# Side-chain swaps in a nanobody against a PadR family regulator

Target, a PadR family transcriptional regulator from Pseudonocardiaceae: MLGPKLTPLALMVLELLTERELHPYEMRQLLLERRRDRHVKITPGSLYRTVERLAEDGLIEVVETSRAGRRPERTVYMVTEAGSDGYAEQLREMLAIPADEYPQFPAVLACVHYLSKEDALTGLNQRRMQLEAGVAAYDAVIERLGKGEAPPVFWIDVQYRQAMQLAELRWVEQTIDDLTWDRLDWPAGEER

Starting nanobody: QVQLQESGGGLVQAGGSLRLSCAASGNIRLIMVMGWYRQAPGKERELVASIIGRGRTYYADSVKGRFTISRDNAKNTVYLQMNSLKPEDTAVYYCAAASDPLRFFGNKDDPESGYWGQGTQVTVSS

Predicted complex (target, then binder):
Amino acid sequence: MLGPKLTPLALMVLELLTERELHPYEMRQLLLERRRDRHVKITPGSLYRTVERLAEDGLIEVVETSRAGRRPERTVYMVTEAGSDGYAEQLREMLAIPADEYPQFPAVLACVHYLSKEDALTGLNQRRMQLEAGVAAYDAVIERLGKGEAPPVFWIDVQYRQAMQLAELRWVEQTIDDLTWDRLDWPAGEER
Amino acid sequence: QVQLQESGGGLVQAGGSLRLSCAASGNIRLIMVMGWYRQAPGKERELVASIIGRGRTYYADSVKGRFTISRDNAKNTVYLQMNSLKPEDTAVYYCAAASDPLRFFGNKDDPESGYWGQGTQVTVSS
């Protein structure tokens, strides 16, 4: 399959358009109401560029309207058959094959030896508190969702996010403990 | 705001059929999911059926094969065809609508849940 590779924002726009035709203002409203900003940066500029590229690639098209083209943010788009097929293909591929993602925290950890042990502990403890708050917030969301009738498939991404925050929290706690009890040697050198 | 109006409830003998309708009005452009919940006396509200977007449907196990949900997008109306009715189907049936599946399937007590109709009584006699 040689269809265009979709960004996460493009994937989510296509999801909306498989449900109905929309203009970009409505797309933005729905993405925010669905809390898609948790997964991807959404700005009017990035949304407009995404819609333009999807149209150029033939995955979506302008709906014929008597008022089309007068206000670009009011242009109605619909998904094409190629767009629907491409959405499904990209979902399968993105689910199965991990992307090269470059999160900040591992990069910071690769450099953390530059700091004094005391500064590293201070920073890790502050991070631990932020992670504890995040995990607790997800506990509340998951408890609320569990009381509803939604099949878990509709909120499995929330479960994933909490699981990852909890894993990071556990790693940070263990690392703080290892530093505190000298199970992790810290280099001697210039103080920071 | 969105307003939902149910119709089509009533009394029917076991084995019979009814068709519920729910018309949506107001600011309906962002309504992406519509469907039906029901509440029997003394019981919690429960999902019956939903339709997402252009026609993806979901049904509670207790009604699969007997109930069919459909949507007329031109009339902004959702229908529930209920066949082979059983006394256990007796309940107040509520139309519901939301901007996304998570809000539609969420806790009905959540103030951020979708929109609800007033309900229509369905009574199935033995």

Residues are numbered sequentially along each chain, without an antibody numbering scheme. All structures here are computed models, and the binding outcomes are predictions drawn from them.

The site has two patches. The first, from target L16 to R34, mixes leucines with charged side chains and meets the nanobody's CDR1, CDR2 and early CDR3. The second, from target R144 to W155, offers hydrophobic surface at L145, A150, P151, F154 and W155, and faces mainly CDR3. Every swap is in the nanobody, and each design is built on and compared with the best design so far.

## M32Y

The modelled interface deteriorates. In CDR1, M32 lies against target E19, R20 and L30, whereas the tyrosine design has no reliable pose. A rigid ring may be too bulky for a space that suits flexible methionine.

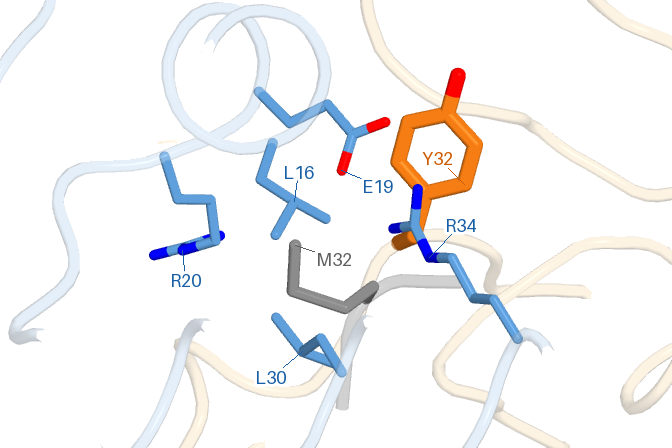
M32Y beside target E19, R20 and L30, with the old side chain gray, the new one orange and target residues blue. These views use one predicted model apiece and draw its polar contacts as dashes; some don't hold up in repeat predictions, and the text doesn't count them.

## L30K, D100Y and N107K

This design is a poorer predicted binder. Beforehand, binder L30 rests on target E26, Q29 and L30, while in CDR3, D100 meets target R34 and N107 grazes K147 and G148. The variant cannot be placed with confidence. Burying lysine against a leucine could be costly, but no swap is tested alone.

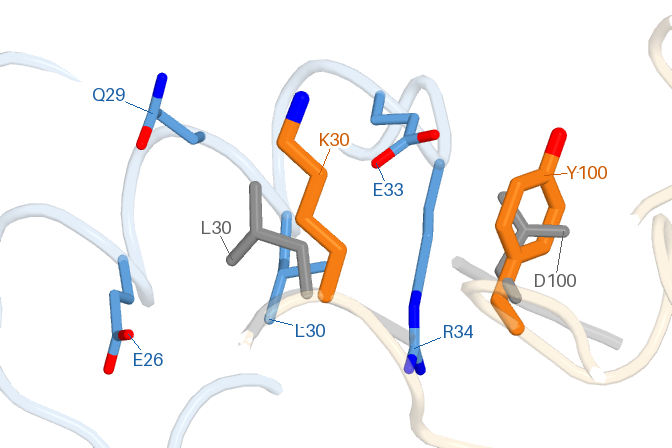
L30K and D100Y with target E26, Q29, L30, E33 and R34.

## M32I

Predicted binding is essentially unchanged. Isoleucine keeps methionine's contacts with target E19, R20 and L30, although binder R54 loses its salt bridge to target E21. The position seems to accept another aliphatic side chain of similar size. M32 stays.

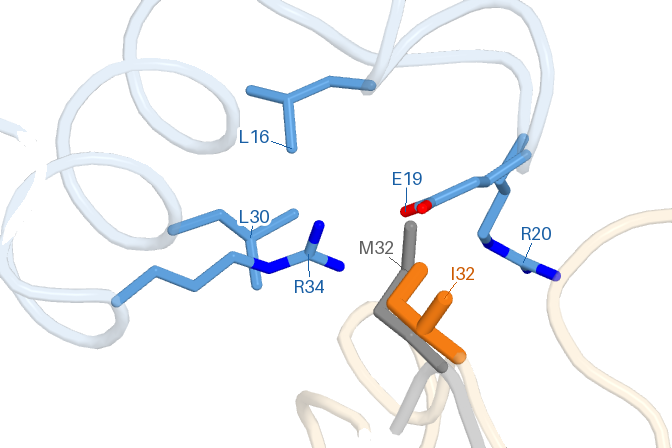
M32I among target L16, E19, R20, L30 and R34.

## R54K, P101I and G106L

Together these are predicted to stabilize the complex. In CDR2, R54 has a backbone hydrogen bond to target E19, contact with R20 and a salt bridge to E21; lysine merely brushes E19. In CDR3, isoleucine at 101 sits on target F154, as proline does. G106 hardly reaches target G148, but leucine lies against R144 and L145.

That added nonpolar contact plausibly outweighs the lost polar ones, though the credit cannot be divided. All three swaps carry forward.

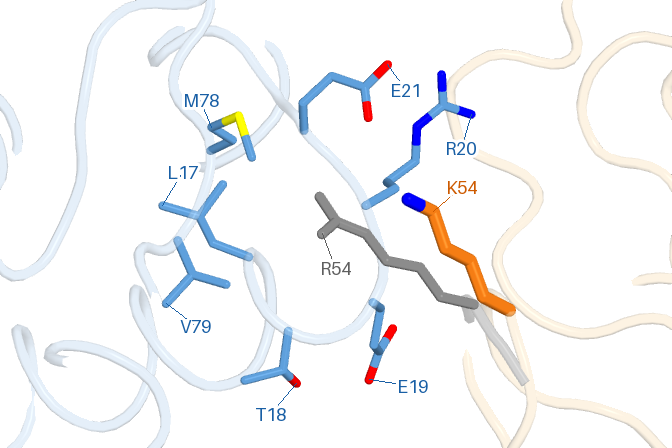
R54K near target E19, R20 and E21.

## M32D, K54Y and L106Q

The result is a large predicted loss, with no dependable pose. K54 only skims target E19, so the other swaps are easier to suspect. Aspartate puts a negative charge where M32 meets target E19 and L30, and glutamine makes the contact with target R144 and L145 more polar.

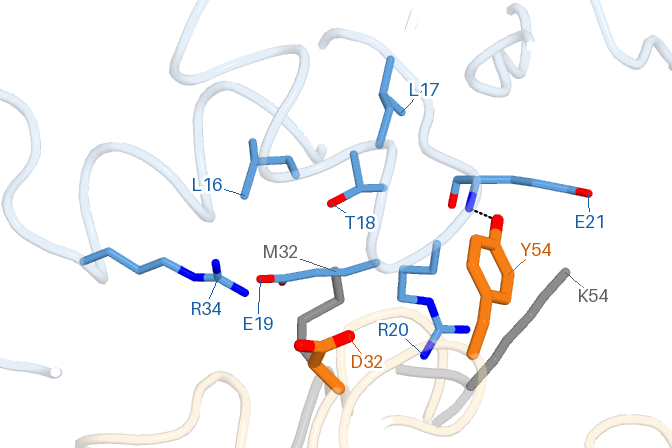
M32D and K54Y with target L16, E19, R20, E21 and R34.

## L30P, G53S and F105L

The modelled interaction gets much weaker, and the pose is uncertain. Proline replaces the leucine lying on target E26, Q29 and L30, and may distort CDR1. Serine replaces a CDR2 glycine that scarcely meets target E19. In CDR3, leucine removes the ring covering target A150, P151 and F154. Any of these could be responsible.

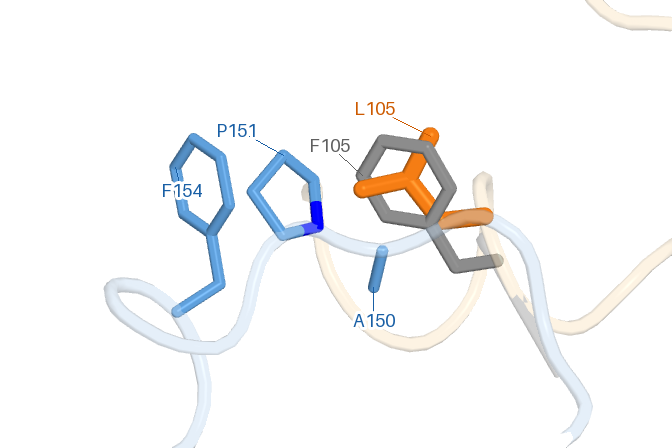
F105L beside target A150, P151 and F154.

## S99H

This swap brings a predicted gain. At the start of CDR3, serine hydrogen-bonds to target E33 and, through a backbone interaction, to R34. Histidine loses the R34 bond but keeps one to E33 and also presses against that residue. Elsewhere, binder M32 gains contact with target L22, and binder L102 with L145.

The ring probably helps by filling more space while remaining a polar partner for the glutamate. H99 joins the best design so far.

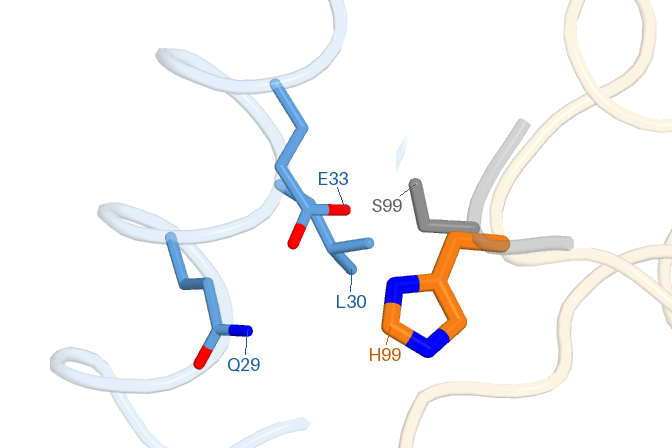
S99H with target Q29, L30 and E33.

## S113I

The modelled interface holds about level. Late in CDR3, serine and isoleucine both only graze target R144, so the extra hydrophobic bulk appears to have little to cover. Binder M32 loses its contact with target L22. S113 stays for this round.

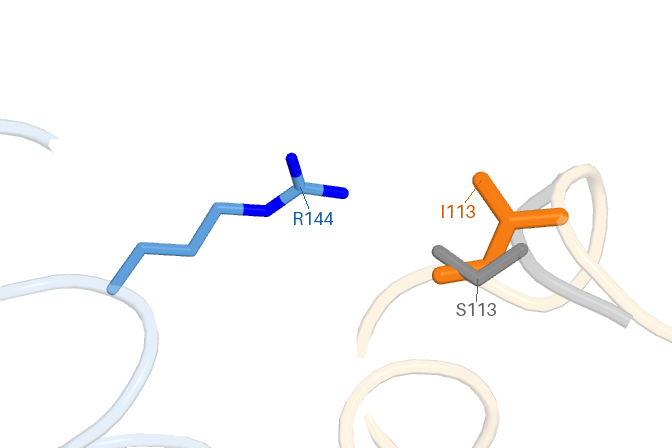
S113I near target R144.

## L102R, R103Y and F105W

These CDR3 swaps are predicted to destabilize the complex severely, and no reliable pose emerges. Arginine brings charge to where L102 nestles against target L145, F154 and W155. Tyrosine replaces R103, which hydrogen-bonds to the backbone of target E33. Tryptophan enlarges the ring over target A150, P151 and F154. Buried charge and crowding are both plausible causes.

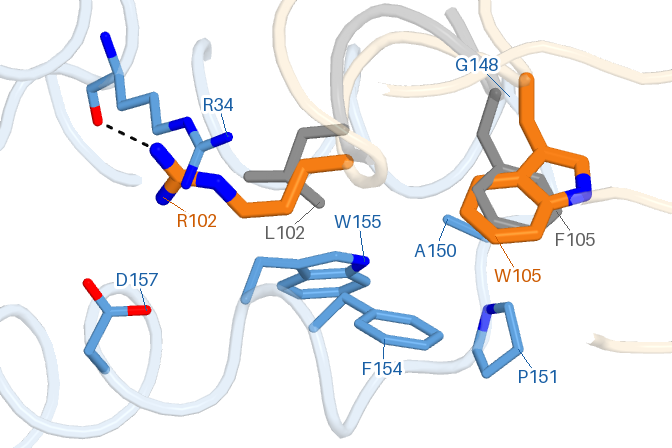
L102R and F105W with target A150, P151, F154 and W155.

## R56I, D109L and S113I

The modelled interface improves. Position 56 in CDR2 has no consistent target contact with either residue, and 113 still only skims target R144. In CDR3, D109 just reaches target K147 and G148, whereas leucine settles against both and against R144. Neighbouring binder K108 gains contact with target G148 and E149.

Arginine and lysine have long nonpolar stems that a leucine can cover, making D109L the likeliest contributor, though it is not isolated. All three swaps are kept.

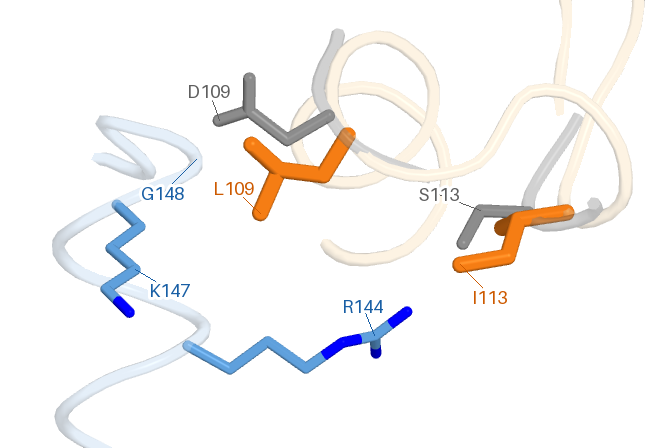
D109L and S113I with target R144, K147 and G148.

## H99S, I101P and L109D

Restoring these starting residues gives a much poorer predicted binder. Serine keeps the hydrogen bond to target E33 but loses histidine's packing against E33 and L30. Proline still meets target F154. Aspartate trades leucine's contact with target R144, K147 and G148 for a hydrogen bond to the G148 backbone, and binder K108 loses its packing on G148 and E149. Hydrogen bonds seem not to compensate for the lost surface.

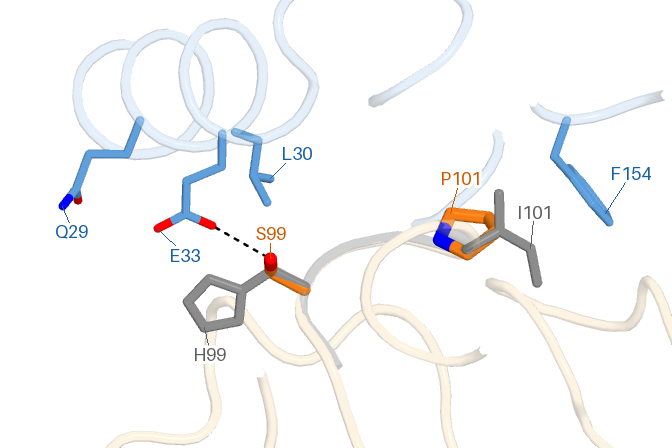
H99S and I101P with target Q29, L30, E33 and F154.

## L30S, H99S and I113S

The modelled interaction gets weaker. Serine at 30 gives up target E26 and Q29 and hardly touches target L30. Serine at 99 hydrogen-bonds to target E33 and R34 but lacks histidine's packing, and 113 loses its faint contact with target R144. Binder R103 gains a salt bridge to target E33, while binder D110 loses one to R144. Shrinking the side chains at 30 and 99 probably leaves the first patch less well covered.

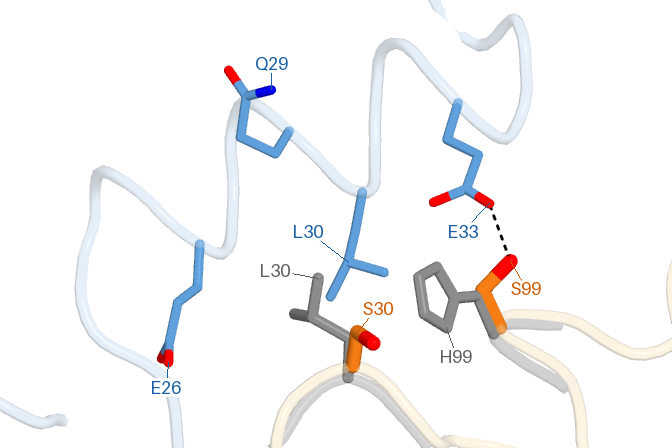
H99S and L30S with target E26, Q29, L30 and E33.

## R29Q, D100E and F105M

A large predicted loss follows, and the pose becomes unreliable. In CDR1, R29 forms a salt bridge with target E26 and hydrogen bonds with R20 and E21; neutral glutamine cannot keep the charge pairing. Glutamate lengthens the acid beside target R34, and methionine removes the ring from target A150, P151 and F154. Their separate effects are unknown.

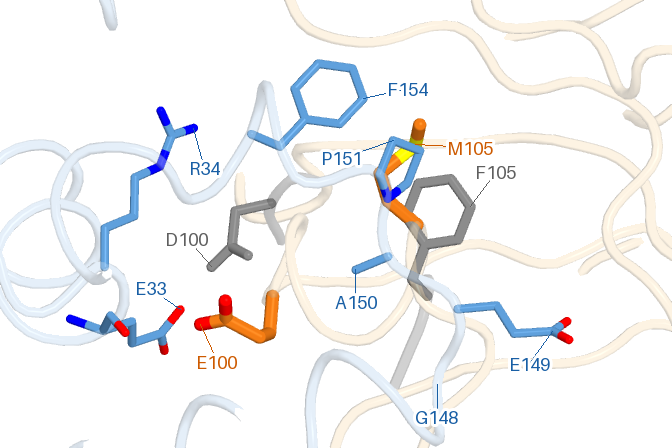
F105M and D100E, laid onto the earlier design's pose, with target R34, A150, P151 and F154.

## D100Y, L102M and L109N

The modelled interface deteriorates sharply. Tyrosine keeps the contact with target R34 and adds a hydrogen bond to R36. Methionine retains target L145 and W155 but loses F154. Asparagine exchanges leucine's packing on target R144, K147 and G148 for a hydrogen bond to the K147 backbone, and binder D110 loses its salt bridge to R144. Again, new hydrogen bonds do not appear to repay lost nonpolar contact.

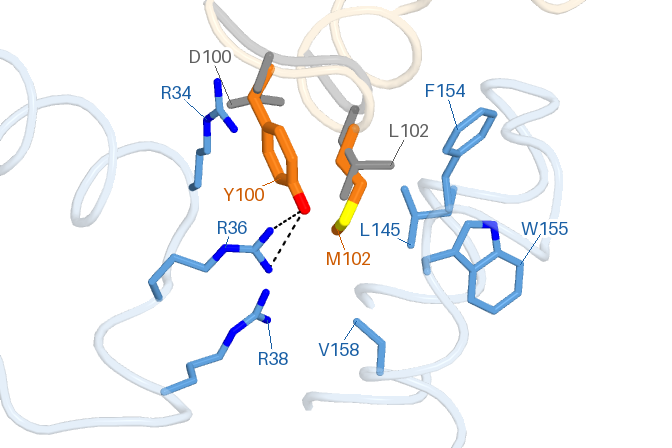
L102M and D100Y with target R34, R36, L145, F154 and W155.

## F105M, L106I and K108Y

This design is a far poorer predicted binder. Methionine touches the same target residues as F105, so contacts alone reveal no cost there. Isoleucine barely reaches target R144 and L145, perhaps because it branches closer to the backbone than leucine. Tyrosine finds no lasting contact, forfeiting K108's packing on target G148 and E149 and its salt bridge to E149. Binder L102 also loses target L145.

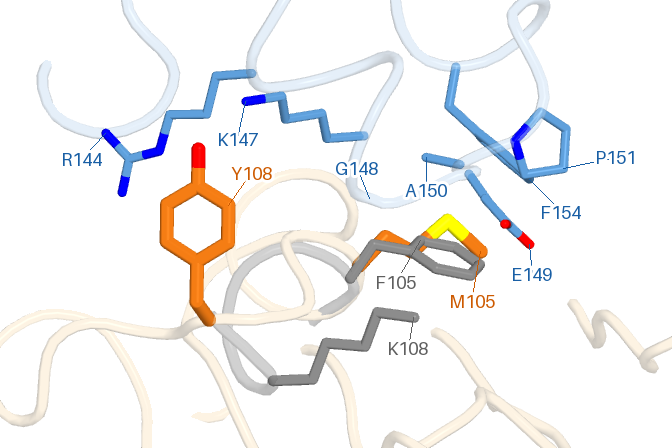
F105M and K108Y with target G148, E149, A150, P151 and F154.

## M32Y, H99R and K108G

The swaps are predicted to destabilize the complex strongly. Tyrosine keeps only target E19, losing methionine's contacts with R20, L22 and L30, which fits its poor showing alone. Arginine forms a salt bridge to target E33 but lacks histidine's packing on E33 and L30. Glycine gives up target G148 and E149. Even with another new salt bridge, from binder D100 to target R34, both patches seem less well filled.

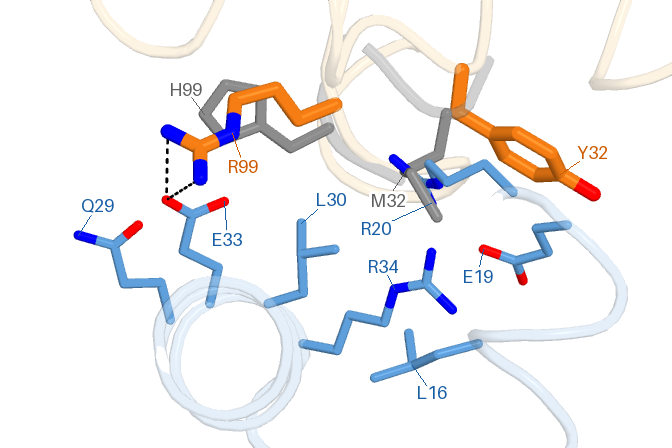
M32Y and H99R with target E19, R20, L30, E33 and R34.

## The best design overall

The best design carries R54K, R56I, S99H, P101I, G106L, D109L and S113I. It is a far better predicted binder than the start, with a confidently modelled interface.

Its sequence: QVQLQESGGGLVQAGGSLRLSCAASGNIRLIMVMGWYRQAPGKERELVASIIGKGITYYADSVKGRFTISRDNAKNTVYLQMNSLKPEDTAVYYCAAAHDILRFFLNKLDPEIGYWGQGTQVTVSS

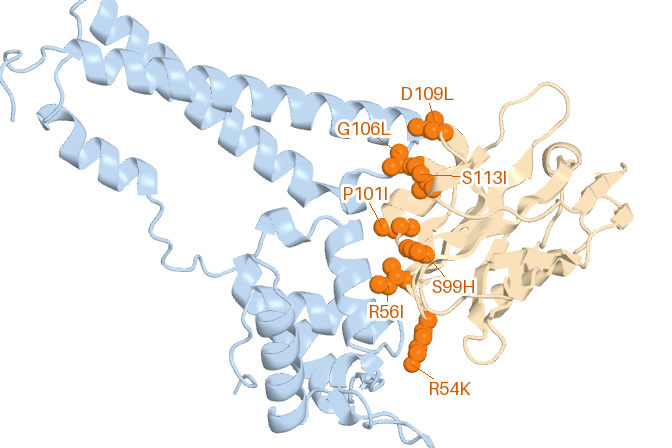
The final complex, with the target pale blue, the binder pale orange and side chains that differ from the start as orange spheres.

## What the predictions favor

On the first patch, the predictions favor aliphatic side chains at binder 30 and 32, leucine and methionine or isoleucine respectively, around target L30. Histidine at 99 both covers and hydrogen-bonds to target E33, and is the only gain traced to a single swap.

On the second patch, they favor a hydrophobic CDR3: I101, L102 and F105 around target F154, with leucines at 106 and 109 along target R144, L145, K147 and G148. The best model also pairs binder R29, K108 and D110 with target E26, E149 and R144, respectively. Most of this evidence comes from grouped swaps and is less certain for any one position. Positions 56 and 113 make little contact.

The predictions argue against tyrosine at 32 and, more tentatively, against replacing F105 or K108, putting polar residues at the leucine positions, or trading close packing for an extra hydrogen bond or salt bridge.